Engineer: The target is the UPF0147 protein Nmar_0307, and the binder is an antibody Fv, numbered sequentially along each chain.

Target: MADEQQNKESMKEAIETLNQIIGSNSTPKTIKKSITDLIADLNNEEYSLSVRAANTISLLDDVTQDPNMPSYVRTQLWQAVSKLESIRE

Starting design: VH: EVQLVQSGAEVKKPGSSVKVSCKASGYSISDGVMHWVRQAPGQSLEWIGYIDGYDGDTDYNQKFKNRATLTVDNPTNTAYMELSSLRSEDTAFYYCVNYYNQSEYWGQGTLVTVSS VL: DIQLTQSPSTLSASVGDRVTITCRASESLRRGGLDVLTWFQQKPGKAPKLLMYAASHLESGVPSRFSGSGSGTEFTLTISSLQPDDFATYYCQQDTRFPYSFGQGTKVEVK

Where does it sit?

Analyst: On helices and loops spanning target Q20 to K33 and P67 to Q79. Heavy-chain aspartates meet the target's K29, CDR-H3 runs along P67 to R74, and the light chain covers Y72 and its helix. All structures and outcomes here are computed, not measured. Residues mentioned without a chain are the target's.

Engineer: What does light-chain G32Y/G33Q/Y53R do?

Analyst: Predicted affinity decreases, and the mutant has no reliable pose. It enlarges CDR-L1 glycines near Q20 and Q79 and puts a charge where a framework ring meets S71 and Y72. Any of these could be responsible.

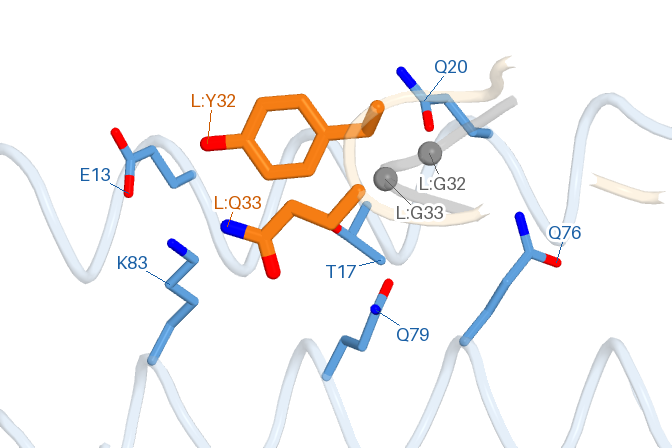
Light-chain G32Y/G33Q overlaid on the earlier pose near Q20, Q76 and Q79, with old side chains gray, new ones orange and target residues blue. In every panel, a dashed line is a polar contact in that particular model; the description keeps to bonds found in a majority of the models.

Engineer: And heavy-chain D55G/D57F with light-chain D95N?

Analyst: A poorer predicted binder, with no dependable placement. Both CDR-H2 aspartates form salt bridges with K29, which glycine and phenylalanine cannot do. That is a plausible cause, though the CDR-L3 substitution near S26 and Y72 may contribute.

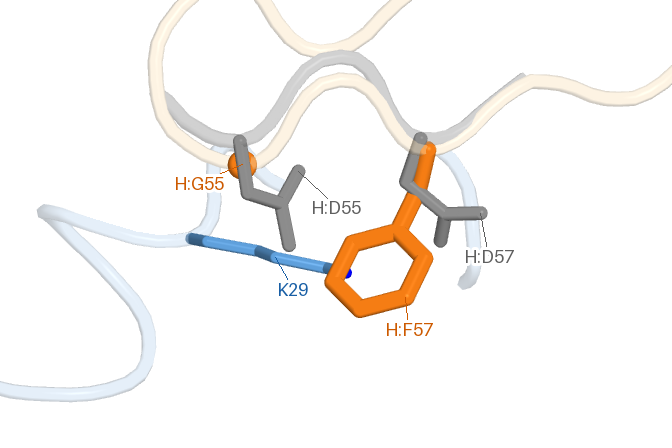
Heavy-chain D55G/D57F overlaid on the earlier pose beside K29.

Engineer: What about heavy-chain D31Q/D57N with light-chain Y53N?

Analyst: Predicted affinity is lower, and the pose is uncertain. The mutant gives up a charge facing K29, the ring against Y72 and a CDR-H1 aspartate grazing T30. Their effects cannot be separated.

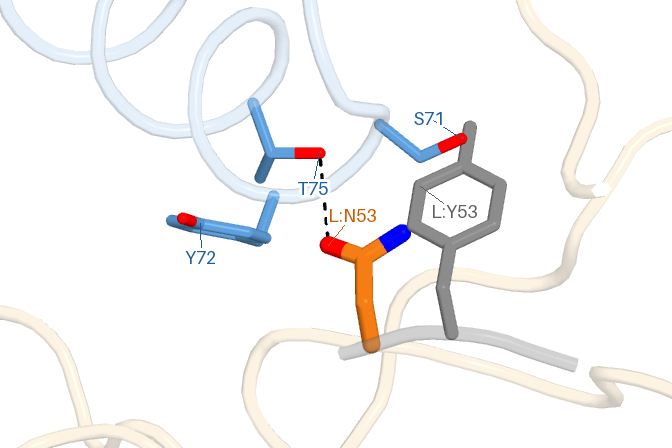
Light-chain Y53N with S71, Y72 and T75.

Engineer: Heavy-chain Y100I alone?

Analyst: A predicted loss, without a trustworthy pose. This CDR-H3 tyrosine lies against P67 and N68. Aromatic faces pair well with proline rings, and a shorter, branched isoleucine probably cannot reproduce that fit.

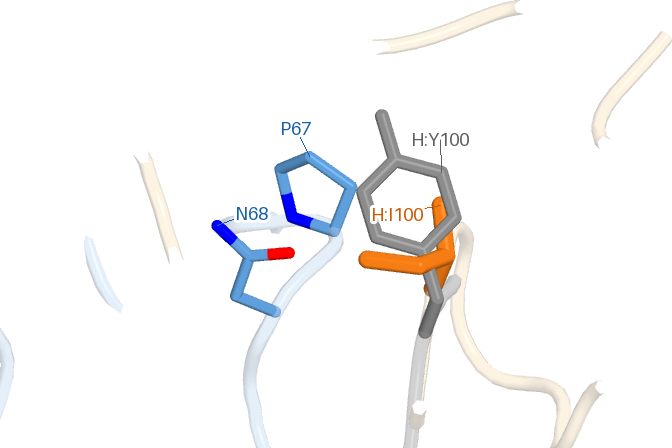
Heavy-chain Y100I beside P67 and N68.

Engineer: How does heavy-chain S28L/D55W/Y99M fare?

Analyst: It ranks worse and cannot be placed reliably. Heavy-chain S28 has no lasting contact to lose, so suspicion falls on removing a salt bridge to K29 and the CDR-H3 ring against P70.

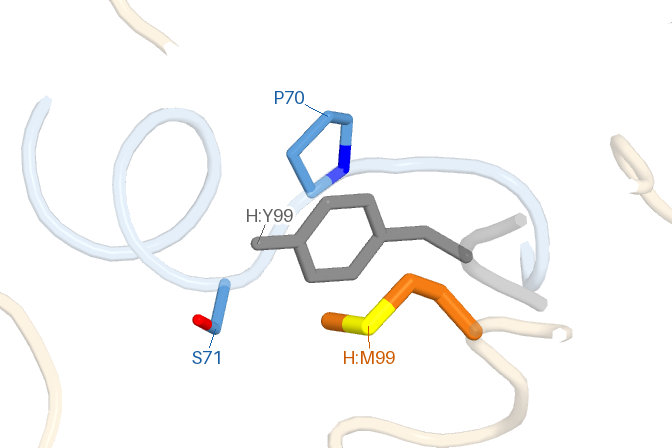
Heavy-chain Y99M near P70 and S71.

Engineer: And heavy-chain G53A with light-chain G33A/V36L?

Analyst: Predicted affinity increases, making this the best design so far. The CDR-L1 leucine keeps valine's contact with Y72 and may cover the ring more fully. The heavy-chain alanine stays off the target, and the light-chain one only brushes Q79. Elsewhere, light-chain R31 gains a hydrogen bond to the G23 backbone and contact with S24, while heavy-chain D31 settles against T30. No single substitution can take the credit.

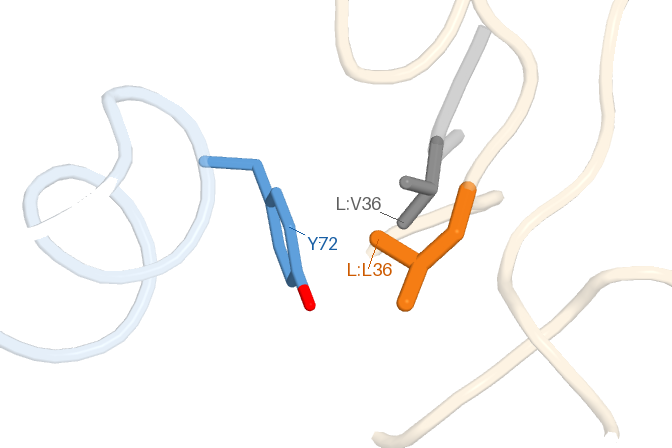
Light-chain V36L beside Y72.

Engineer: On that background, heavy-chain D31N?

Analyst: A predicted gain, and it is carried forward. Asparagine rests against T30 as aspartate does, with no added contact to explain the result. A neutral amide may be cheaper to shield from water there than a charged carboxylate.

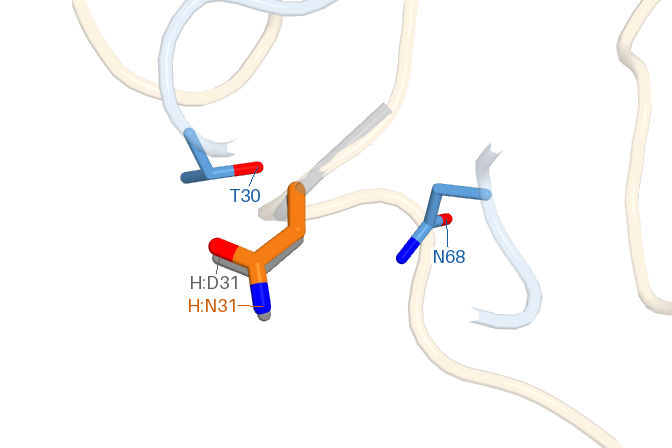
Heavy-chain D31N near T30 and N68.

Engineer: What about its neighbor, heavy-chain G32L?

Analyst: Predicted affinity is much lower. Leucine presses against N68, which glycine only skims. Heavy-chain D55 and D57 gain contact with K29, but heavy-chain Y54 loses K33. The bulk probably shifts the loops, so added contact need not mean a better fit.

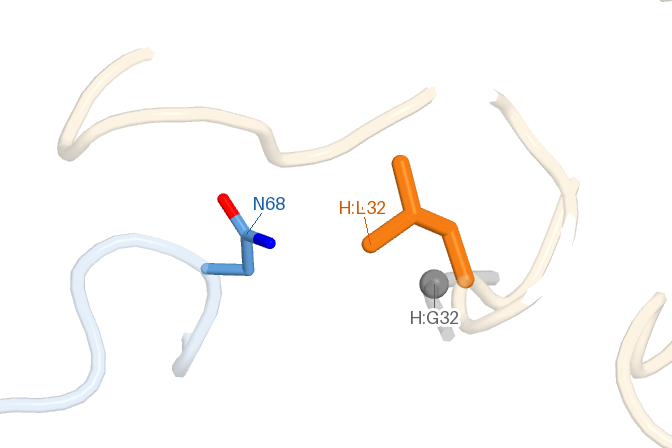
Heavy-chain G32L beside N68.

Engineer: Light-chain A33E/Y53F/F98L?

Analyst: A better predicted binder, which becomes the best design so far. Phenylalanine retains the contacts with S71 and Y72 without a hydroxyl, and glutamate remains marginal at Q79. In CDR-L3, leucine fits against N25, which the old ring by now only grazes. Light-chain R31 also adds a hydrogen bond to the Q20 backbone. The gain belongs to the set.

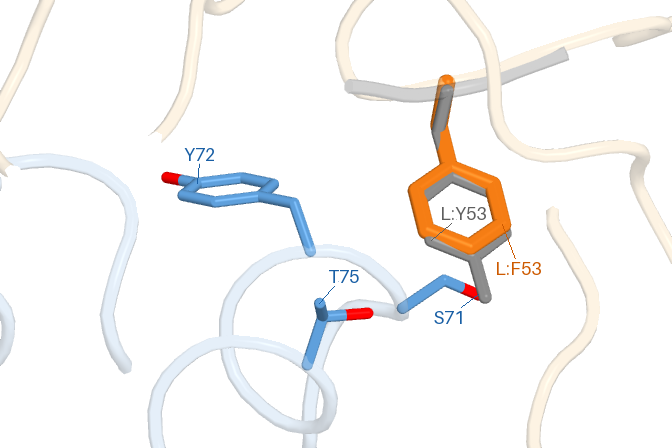
Light-chain Y53F with S71, Y72 and T75.

Engineer: Then light-chain E33A/L36I/F53N?

Analyst: Predicted affinity decreases. Alanine still skims Q79 and isoleucine still meets Y72. Asparagine keeps S71 and Y72 and adds a hydrogen bond to T75, while light-chain E59 gains one to S71. The new polar contacts may not compensate for an altered hydrophobic fit around Y72.

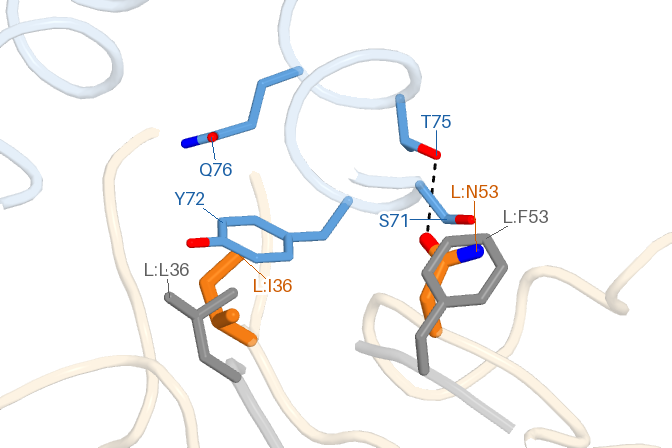
Light-chain F53N/L36I with S71, Y72, T75 and Q76.

Engineer: What happens with heavy-chain Q102D and light-chain F53Y/H57Y?

Analyst: Predicted affinity is about the same, so these are not kept. The CDR-H3 aspartate turns simple contact with R74 into a salt bridge, and the tyrosines preserve contacts with S71, Y72 and T75. The charge pair may barely repay the cost of shedding water.

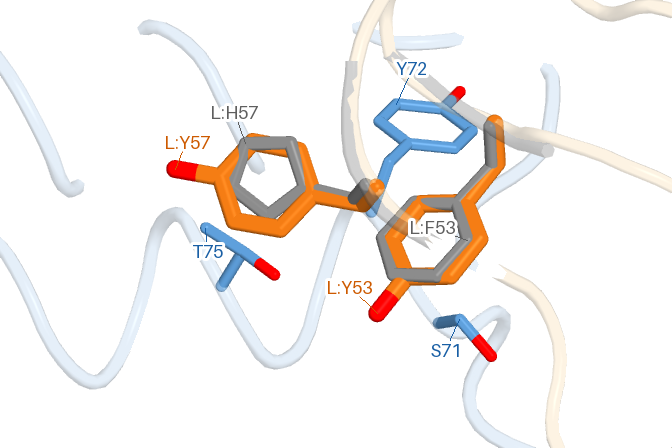
Light-chain F53Y/H57Y beside S71, Y72 and T75.

Engineer: Heavy-chain D57Y/Y100L with light-chain R31Y?

Analyst: A large predicted loss. The heavy-chain tyrosine touches K29 but cannot form the salt bridge, and leucine replaces the ring at P67, also reaching N68. The light-chain tyrosine hydrogen-bonds to the Q20 and S24 backbones, where arginine uses Q20 and G23. Contact persists, but the chemistry seems less well matched.

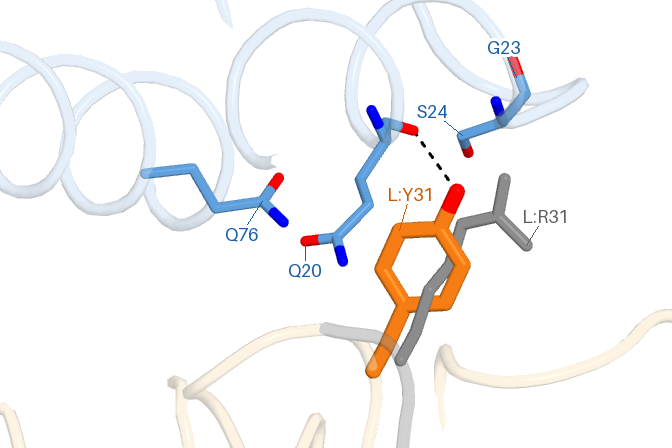
Light-chain R31Y near Q20, G23 and S24.

Engineer: And heavy-chain N101S with light-chain F53Y/E59Q?

Analyst: It ranks about level, and the best design so far stands. Serine keeps the hydrogen bond to P67, which joins the backbones and so needs no particular side chain. Tyrosine retains S71 and Y72, and the CDR-L2 glutamine, like glutamate, only brushes S71. Heavy-chain Y99 gains a hydrogen bond to the S71 backbone without evident benefit.

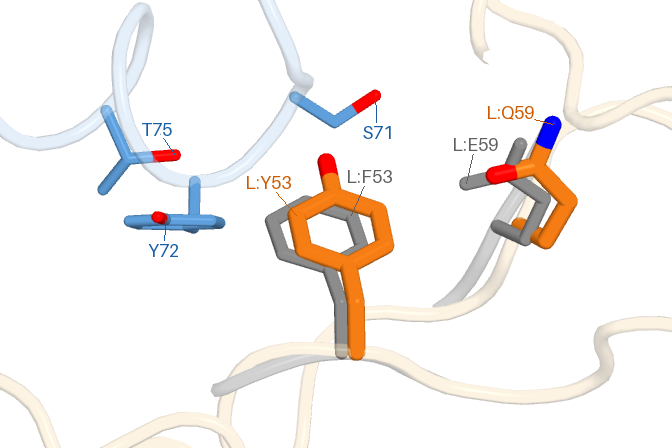
Light-chain F53Y/E59Q near S71, Y72 and T75.

Engineer: What about heavy-chain Y99L/Y100F with light-chain L34F?

Analyst: Predicted affinity decreases sharply. Both CDR-H3 positions lose steady contact, releasing P70 and P67. The CDR-L1 phenylalanine meets T75, Q76 and Q79 just as leucine does, but light-chain R31 loses its bond to Q20. Uncovering the prolines is a likely cause.

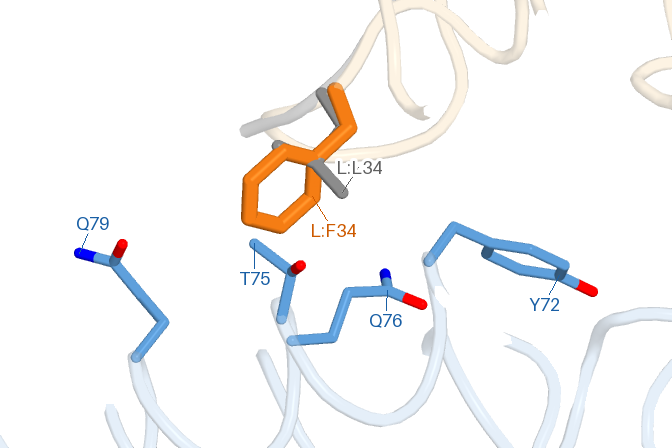
Light-chain L34F with T75, Q76 and Q79.

Engineer: Heavy-chain Y50A/D55T/Y100L?

Analyst: A much poorer predicted binder, with no credible pose. It removes a CDR-H2 ring against N25, a salt bridge to K29 and the ring at P67, probably weakening several parts of the site at once.

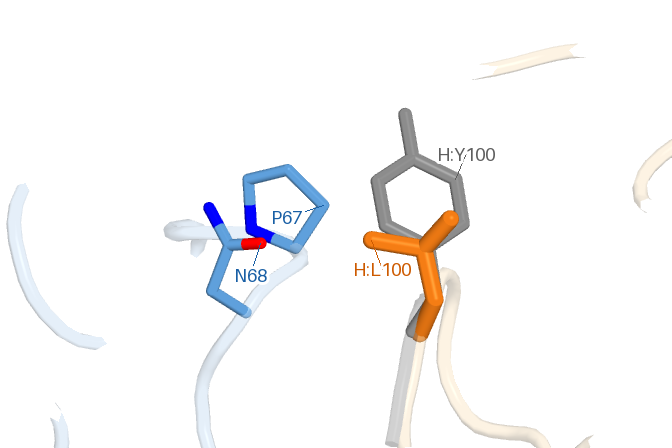
Heavy-chain Y100L overlaid on the earlier pose beside P67 and N68.

Engineer: How about heavy-chain Y54Q/Q102D with light-chain Y100H?

Analyst: Predicted affinity is lower. Glutamine keeps T30 and hydrogen-bonds to its backbone, but loses the tyrosine's contact with K33. Aspartate again pairs with R74, and the CDR-L3 histidine grazes S26 but no longer N25. Since heavy-chain Q102D also appears in a neutral mutant, the tyrosine replacements are likelier causes.

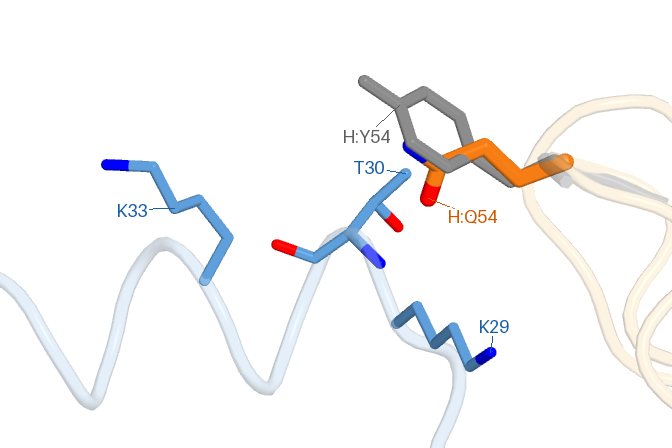
Heavy-chain Y54Q with K29, T30 and K33.

Engineer: Heavy-chain N31L/G32R with light-chain F53L?

Analyst: It ranks far worse, and its placement is unresolved. The amide at T30 and the ring at Y72 both give way to leucine. Arginine may also crowd N68, consistent with the result for heavy-chain G32L.

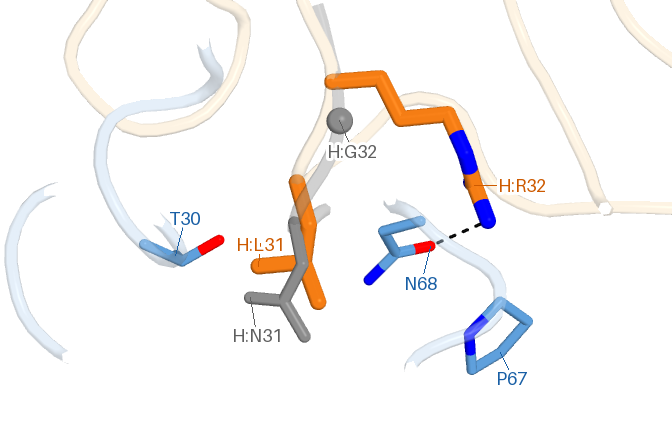
Heavy-chain N31L/G32R near T30, P67 and N68.

Engineer: And heavy-chain D57E/Y100F with light-chain F53L?

Analyst: Predicted affinity is far lower. Glutamate preserves the salt bridge to K29 and phenylalanine stays on P67, but leucine keeps only S71, losing Y72. Light-chain G32 gains a hydrogen bond to Q20, while light-chain H57 leaves T75 and heavy-chain Y54 leaves K33. Even conservative substitutions may together disturb the fit.

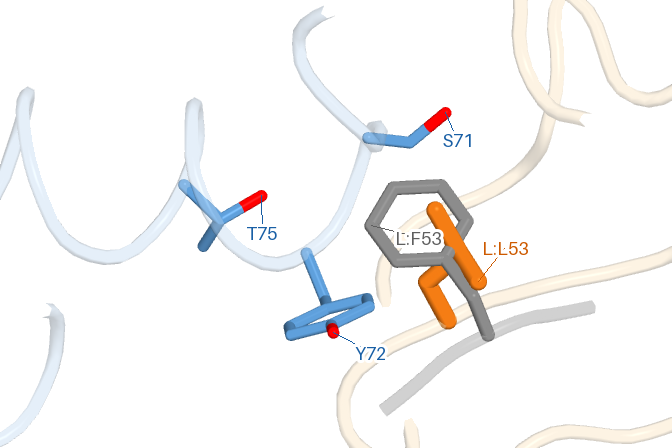
Light-chain F53L with S71, Y72 and T75.

Engineer: Which design is best overall?

Analyst: The one with heavy-chain D31N/G53A and light-chain G33E/V36L/Y53F/F98L. Its predicted affinity is far higher than the starting design's, though confidence in its modelled interface is only moderate.

Final design: VH: EVQLVQSGAEVKKPGSSVKVSCKASGYSISNGVMHWVRQAPGQSLEWIGYIDAYDGDTDYNQKFKNRATLTVDNPTNTAYMELSSLRSEDTAFYYCVNYYNQSEYWGQGTLVTVSS VL: DIQLTQSPSTLSASVGDRVTITCRASESLRRGELDLLTWFQQKPGKAPKLLMFAASHLESGVPSRFSGSGSGTEFTLTISSLQPDDFATYYCQQDTRLPYSFGQGTKVEVK

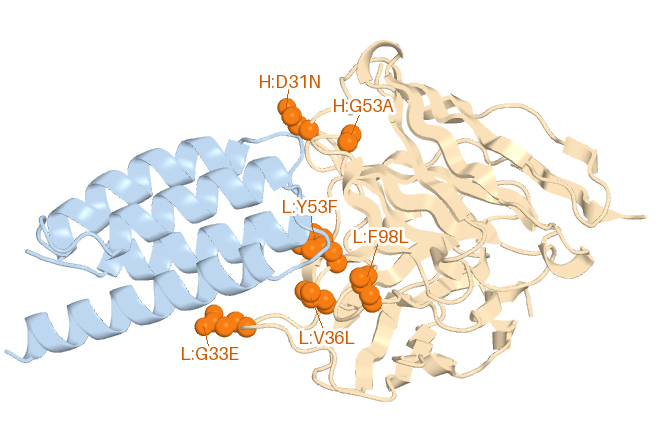
The final complex, with the target pale blue, the binder pale orange and side chains that differ from the start as orange spheres.

Engineer: So what does this target want?

Analyst: On the heavy chain, the predictions favor aspartates at 55 and 57 facing K29, and tyrosines at 99 and 100 against P70 and P67, at 54 across T30 and K33, and at 50 beside N25. Heavy-chain 31 prefers asparagine to aspartate, and heavy-chain 32 appears to need to stay small.

On the light chain, they favor an aromatic ring at 53 and leucine at 36 around Y72, leucines at 34 against the T75 helix and at 98 beside N25, and arginine at 31 bonding to the Q20 and G23 backbone.

Only heavy-chain 31, 32 and 100 are changed in isolation, so the other preferences are less certain. The predictions argue against removing the charges facing K29, crowding N68, or trading well-seated rings for aliphatic side chains or extra hydrogen bonds at the prolines, Y72 and K33.